# Designing a minibinder for a Thioalkalivibrio pyrophosphokinase

How can a small helical protein grip a surface made largely of loops, where prolines and aliphatic side chains lie among exposed backbone groups? Covering nonpolar atoms generally helps, but buried backbone needs hydrogen-bond partners. This site on Thioalkalivibrio 2-amino-4-hydroxy-6-hydroxymethyldihydropteridine pyrophosphokinase poses that problem to a 76-residue minibinder. All structures and binding outcomes here are computed, not measured.

Target sequence: MNSGYAPPLPAFVGLGSNVEPASHLRKAVDAIAGAFGAVRRSPVCVSPAAGYAGPDYWNLCVTFDTALSPEELVGWLKRLEIRLGRRPDEPRHAPKTLDADLLLLGGLVSAEPPLPHPEILTRSYVLGPLAMLAPELLLPGSKRTVGALWHEGPRTGPLEVLSPDPLREGP

Starting binder: VTEEEIDALGKRVIALYKDFADNPKDEEAYERYYRQFKEAGREFNKAAKDNPNKEEFLMPPPERKEYKAAKARRAQ

Folding the sequences together gives this model.
Amino acid sequence: MNSGYAPPLPAFVGLGSNVEPASHLRKAVDAIAGAFGAVRRSPVCVSPAAGYAGPDYWNLCVTFDTALSPEELVGWLKRLEIRLGRRPDEPRHAPKTLDADLLLLGGLVSAEPPLPHPEILTRSYVLGPLAMLAPELLLPGSKRTVGALWHEGPRTGPLEVLSPDPLREGP
Amino acid sequence: VTEEEIDALGKRVIALYKDFADNPKDEEAYERYYRQFKEAGREFNKAAKDNPNKEEFLMPPPERKEYKAAKARRAQ
């Protein structure tokens, strides 16, 4: 995909952490900015750990432009998770230093890797930060904005915006 | 594998996503849909693996049109 003629596409990435989340999310945003340049992000949100008992999760969404293919970008995100302490053998619901999931890449629809990520439509902690960052964004082929989808109500439990911004030192 | 066949497979992937996105989802409907969606995606990926423009076939028409126009402008 990375020819001199391929236009970059806007990527949207969901970041999450329930282990030292201010530190790990700051490091993740900084790494993304270092790799991809100008980054915008949502406020940080807090929700209960999905699907199990555990520490509350902090979530946010970031956006940046990239000419990487979906596969290359997912690979880069998986390496970031490992760099920030994710272990290959950890249990499925273990506390996480970082989750970094590709949510959207321009207008692409793909099953492998999943684009748009299916959790956009099923999880408040994914849809909420995305809608706060880009309320006018349309999902590919959709007539409704993510802001409108968010106003229709959360898909799972409560989501609260952290204020003041716990990541204040940068984007 | 022809570009016509790749396009047809891409259209199927897009159609399954749009059905998923536009319809209420109980747990069983979601899992059935996601299984079909993943299989369609694998079929597309196998057919398109060597096509340098494969991403274009995975965009709905308005998005694909804008992407192709942007790509053509950069090639000039």
């Amino acid at each position: 995909m990375n020819s001199g003629y391929a236009p970059p596409l806007p990527a949207f990435v969901g970041l999450g952490s329930n282990v030292e989340p201010a530190s790990h999310l700051r490091k993740a945003v900084d790494a993304i900015a270092g790799a991809f340049g100008a980054v915008r992000r949502s406020p940080v949100c807090v929700s209960p750990a999905a699907g199990y008992a555990g520490p509350d999760y902090w979530n946010l969404c970031v956006t940046f432009d990239t000419a990487l293919s979906p596969e290359e970008l997912v690979g880069w995100l998986k390496r970031l998770e490992i760099r920030l302490g994710r272990r290959p053998d950890e249990p499925r619901h273990a506390p996480k230093t970082l989750d970094a999931d590709l949510l959207l890449l321009g207008g692409l629809v793909s099953a492998e890797p999943p684009l748009p990520h299916p959790e956009i439509l099923t999880r408040s902690y994914v849809l909420g930060p995305l809608a706060m960052l880009a309320p006018e964004l349309l999902l590919p082929g959709s007539k409704r904005t993510v802001g409108a989808l968010w106003h229709e109500g959360p898909r799972t439990g409560p989501l609260e915006v952290l204020s003041p911004d716990p990541l204040r030192e940068g984007p | 594998v022809t570009e016509e066949e790749i396009d047809a497979l891409g259209k199927r992937v897009i159609a399954l996503y749009k059905d998923f996105a536009d319809n209420p989802k109980d747990e069983e409907a979601y899992e059935r849909y996601y299984r079909q969606f993943k299989e369609a995606g694998r079929e597309f990926n196998k057919a398109a693996k060597d096509n340098p423009n494969k991403e274009e076939f995975l965009m709905p028409p308005p998005e694909r049109k804008e992407y192709k126009a942007a790509k053509a402008r950069r090639a000039q």

Each trial mutates the current lead, initially the starting binder, and is compared with it.

## Trial 1

Q: Binder loop residue K25 has no steady contact, while E63 in helix 4 touches target G107 and hydrogen-bonds to the G141 backbone. What do K25N and E63Y do?

A: The variant is predicted to bind better and becomes the current lead. N25 reaches target P154, and Y63 covers target G107 and P140. Added proline contact may outweigh the lost hydrogen bonds to target G141 and, from binder R74, to target A6.

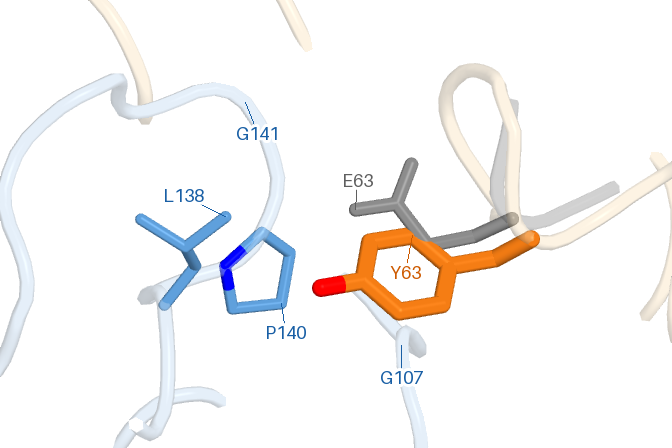
E63Y beside target G107, L138, P140 and G141, with the old side chain gray, the new one orange and target residues blue. Dashes in these pictures mark polar contacts in a single prediction; the text counts only contacts that most of the models share.

## Trial 2

Q: F20 in binder helix 1 rests on target P118 and L121, and N25 on target P154. What follows from F20M and N25K?

A: Predicted binding is about the same, so the current lead stays. Neither new residue holds a steady contact, and the structure does not explain why this costs so little.

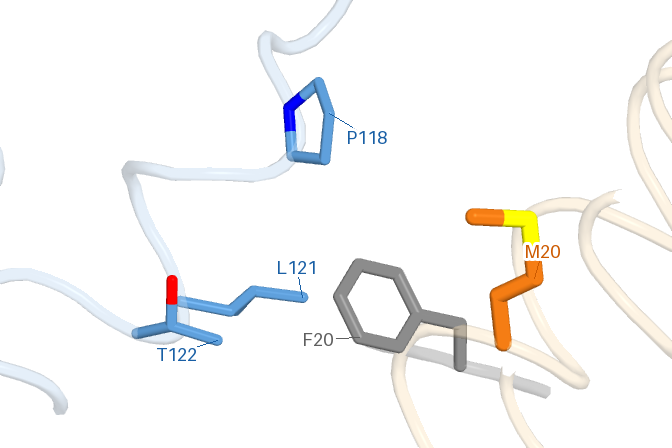
F20M near target P118, L121 and T122.

## Trial 3

Q: Binder loop residue P24, like F20, touches target L121. What if F20M comes with P24A?

A: This pair is computed to be favorable and is carried forward. M20 has no steady contact and A24 only grazes target L121, but binder Y17 and A21 now reach that leucine, and Y63 reaches target L138. Removing the rigid proline may let neighbors settle closer, although P24A is never tested alone.

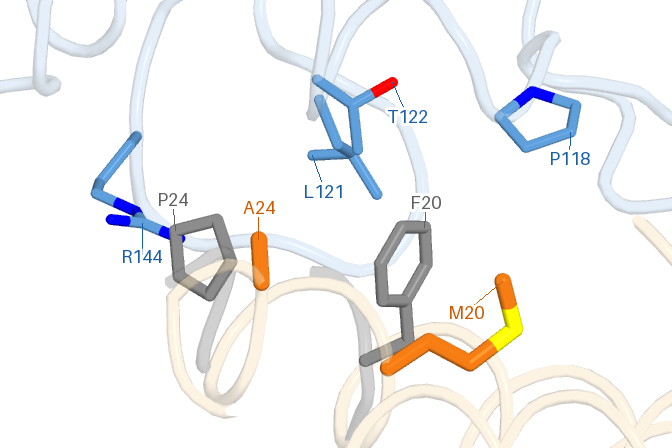
F20M and P24A with target P118, L121, T122 and R144.

## Trial 4

Q: Binder R42 in helix 2 forms a salt bridge with target E112, and K71 in helix 4 lies against target Y5 and P7. How do R42I and K71S fare?

A: They are predicted to bind worse and are dropped. I42 makes no lasting contact, S71 scarcely reaches target P7, and binder R74 loses target Y5. Lost charge pairing, reduced packing or both could be responsible.

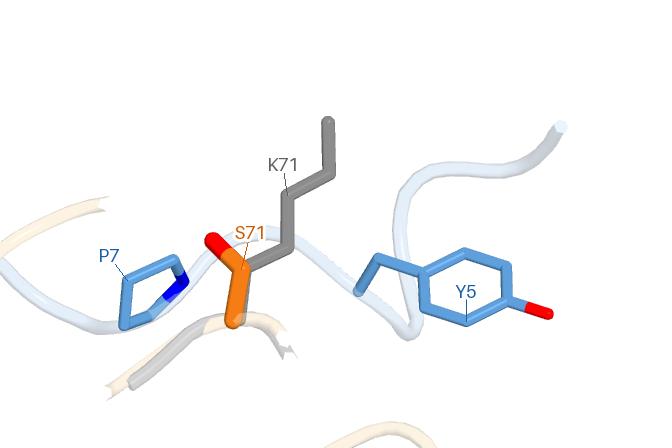
K71S beside target Y5 and P7.

## Trial 5

Q: K18 in binder helix 1 brushes target G141, and loop residue M59 sits against target L108. What do K18Q and M59W change?

A: The pair is computed to be strongly unfavorable. Q18 skims target G141 and S142, while W59 finds no steady partner. Binder E55, P60 and A75 also lose contacts, suggesting that the bulky indole shifts the pose.

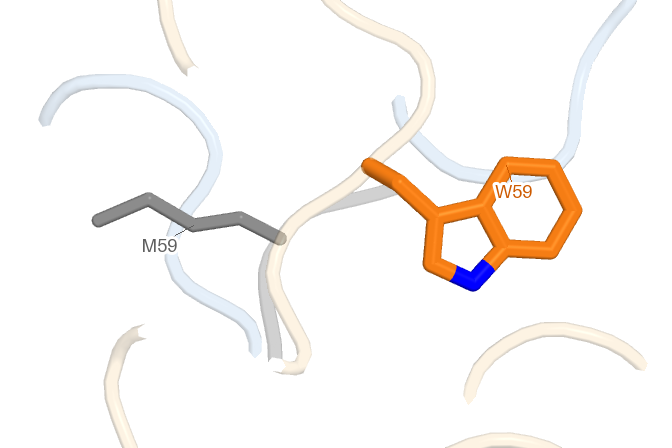
M59W, with the old binder laid onto the new pose and no target residue close enough to draw.

## Trial 6

Q: Binder Y17 in helix 1 spans target V109, P116, L121 and L139. R74 in helix 4 lines target Y5 through P8 and hydrogen-bonds to the G4 and A6 backbones. What about Y17Q with R74A?

A: The variant is predicted to bind worse. Q17 keeps only target V109 and P116, and A74 merely grazes target Y5. Both smaller side chains probably sacrifice nonpolar coverage, and alanine cannot replace arginine's hydrogen bonds.

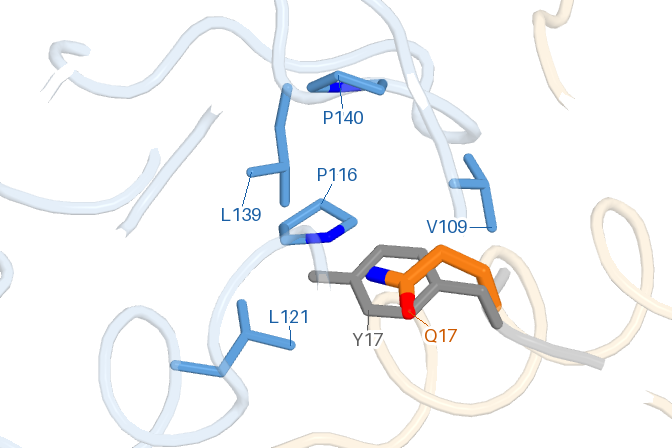
Y17Q among target V109, P116, L121, L139 and P140.

## Trial 7

Q: Binder K38 in helix 2 lightly touches target A111, and M59 meets target L108. How does K38L with M59I compare?

A: It is predicted to bind far worse. L38 contacts target A111 and I59 contacts target G107 and L108, while binder R74 loses packing against target A6. These contacts do not explain so large a penalty.

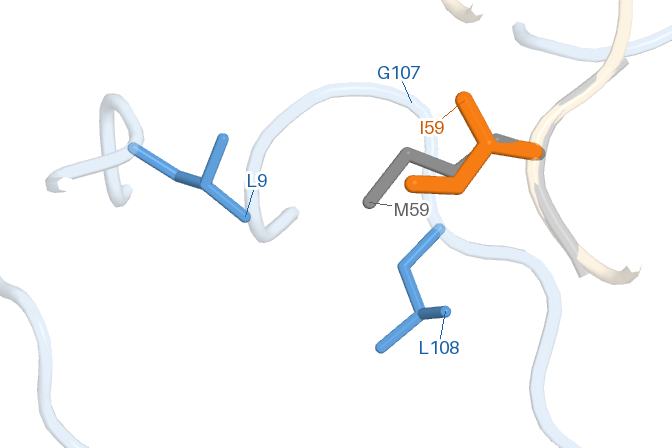
M59I near target L9, G107 and L108.

## Trial 8

Q: Binder L58 in helix 3 shares a backbone hydrogen bond with target V109. What happens when L58F accompanies K38L, next to target A111?

A: The result is computed to be highly unfavorable. L38 hardly reaches A111, and F58 leans on target L108 and V109 without the hydrogen bond. Binder P60 loses target G141, and Y63 loses target L138. The ring may disrupt backbone pairing, though K38L could also contribute.

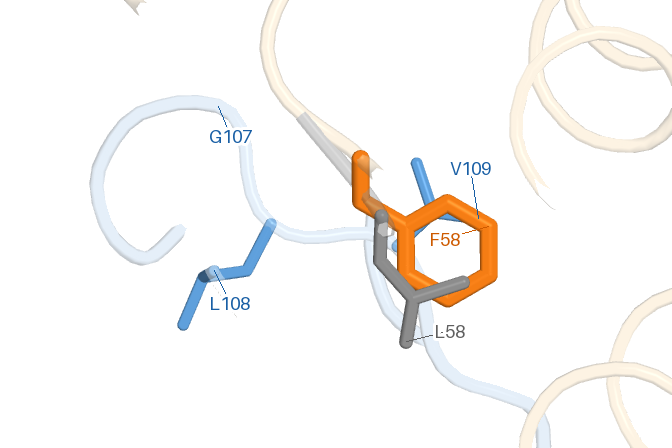
L58F beside target G107, L108 and V109.

## Trial 9

Q: Binder R42 pairs with target E112, and L58 with the target V109 backbone. What comes of R42K and L58P?

A: The variant is predicted to bind far worse and cannot be placed reliably on the target. Lysine keeps the charge, whereas proline lacks an amide hydrogen and strains helices, so L58P is the likelier cause, though unproven.

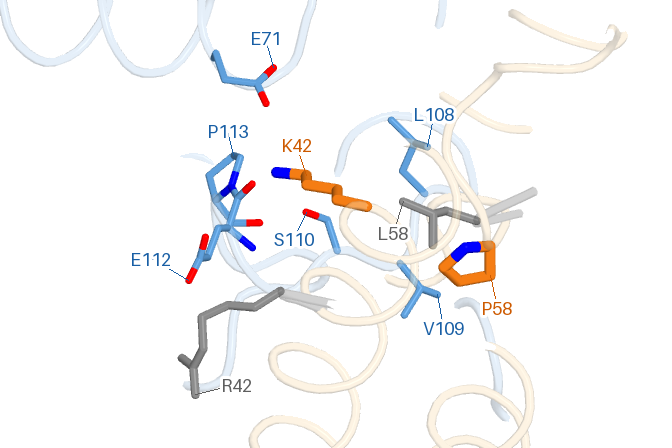
L58P and R42K laid onto the earlier design's pose, near target E71, L108, V109, S110, E112 and P113.

## Trial 10

Q: Binder Y17 covers the patch around target P116, and loop residue P60 touches target V109, P140 and G141. What do Y17W and P60T do?

A: Computed binding changes little, and neither mutation is kept. W17 loses target L139 but hydrogen-bonds to the P140 backbone, while T60 only brushes G141. Binder M20 gains target P118 as Y63 loses target L138 and P140, so gains and losses may cancel.

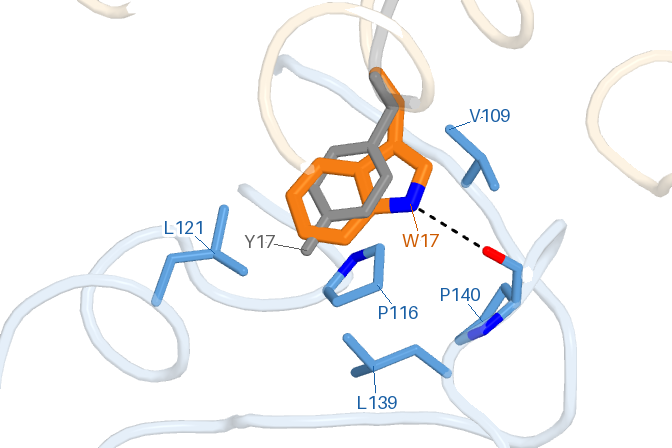
Y17W among target V109, P116, L121, L139 and P140.

## Trial 11

Q: Binder D22 in helix 1 and N45 in helix 2 just reach target R144 and E112, respectively. How do D22L and N45Y fare?

A: They are computed to be unfavorable. Neither new side chain keeps a contact, and binder Y63 loses packing against target L138. Even loose polar partners may suit these charged residues.

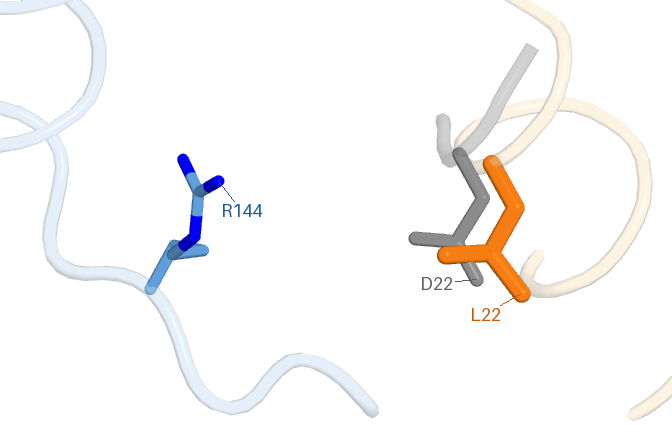
D22L near target R144.

## Trial 12

Q: Binder Y17 lies on the target's P116 patch, while Y63 touches target G107, L138 and P140 and hydrogen-bonds to the L138 backbone. What follows from Y17F and Y63Q?

A: Predicted binding is essentially level, leaving the current lead in place. F17 preserves the ring's contacts, suggesting the hydroxyl is dispensable. Q63 keeps only target G107, perhaps offset by binder M20 and Y30 reaching target L121, and Y30 hydrogen-bonding to the target P118 backbone.

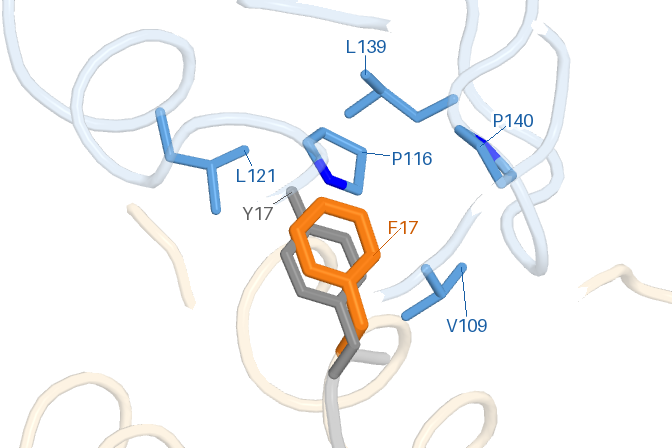
Y17F with target V109, P116, L121, L139 and P140.

## Trial 13

Q: Binder K18 grazes target G141, and Y30 in helix 2 skims target P118, L121 and T122. What about K18G with Y30F?

A: The variant is predicted to bind better and becomes the current lead. G18 remains marginal, but F30 settles on target L121 and T122. Binder Y17, M20 and A24 gain contacts, while P60 and R74 give some up. Trimming both side chains may permit a closer fit.

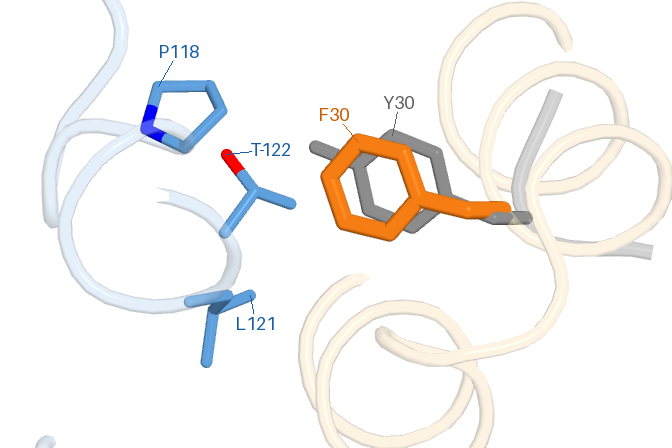
Y30F beside target P118, L121 and T122.

## Trial 14

Q: In binder helix 2, Y34 rests on target P118 and K38 brushes target A111. What do Y34F and K38F change?

A: Together they are computed to be strongly unfavorable. F34 retains target P118 and F38 meets A111, but binder Y17 loses target V109, L139 and G141. Despite some new contacts, helix 1 may be pushed out of position.

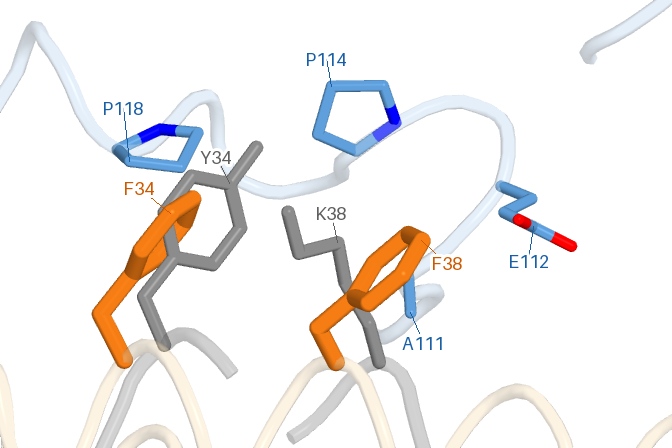
Y34F and K38F near target A111, E112, P114 and P118.

## Trial 15

Q: Binder E55 in helix 3 grazes target L108, and Y63 engages target G107, L138 and P140. How does E55I with Y63M compare?

A: It is predicted to bind far worse. I55 still only grazes L108, M63 keeps just G107, and binder Y17 and P60 lose contacts. Since Y63Q was tolerated alongside Y17F, losing the ring may not be the whole explanation.

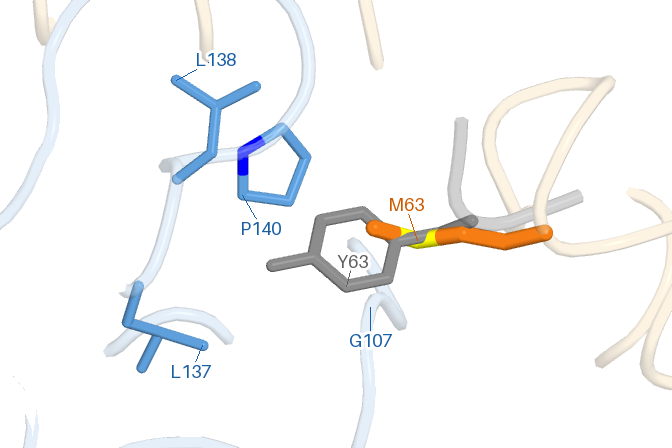
Y63M beside target G107, L137, L138 and P140.

## What this target wants

The best design, from trial 13, carries K18G, F20M, P24A, N at position 25 from K25N, Y30F and E63Y. It is predicted to bind far better than the start, with a confidently modelled interface.

Final binder: VTEEEIDALGKRVIALYGDMADNANDEEAFERYYRQFKEAGREFNKAAKDNPNKEEFLMPPPYRKEYKAAKARRAQ

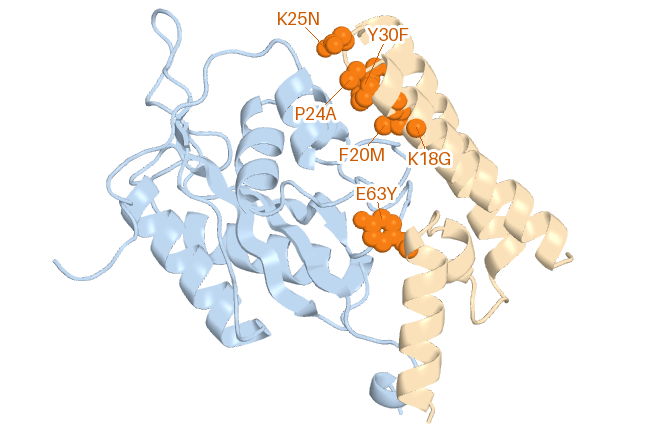
The final complex, with the target pale blue, the binder pale orange and side chains that differ from the start as orange spheres.

The predictions favor broad nonpolar coverage. An aromatic ring at binder position 17 spans target V109, P116 and L121, with binder I14 and F37 also covering V109. Small A21 and A24 join F30 around target L121, while M20 and Y34 meet target P118. In helix 4, Y63 covers target P140, and Y67 and the long K71 and R74 side chains gather at target P7.

They also favor keeping binder L58's backbone bond to target V109, methionine at 59, and complementary charges, with D22 facing target R144 and R42 facing target E112.

Changes to avoid, by these predictions, include proline or phenylalanine at binder position 58, tryptophan or isoleucine at 59, hydrophobic replacements at 22, 38, 42, 45 or 55, and short residues at 71 or 74. Every mutation was tested in a pair, so these individual preferences remain inferences.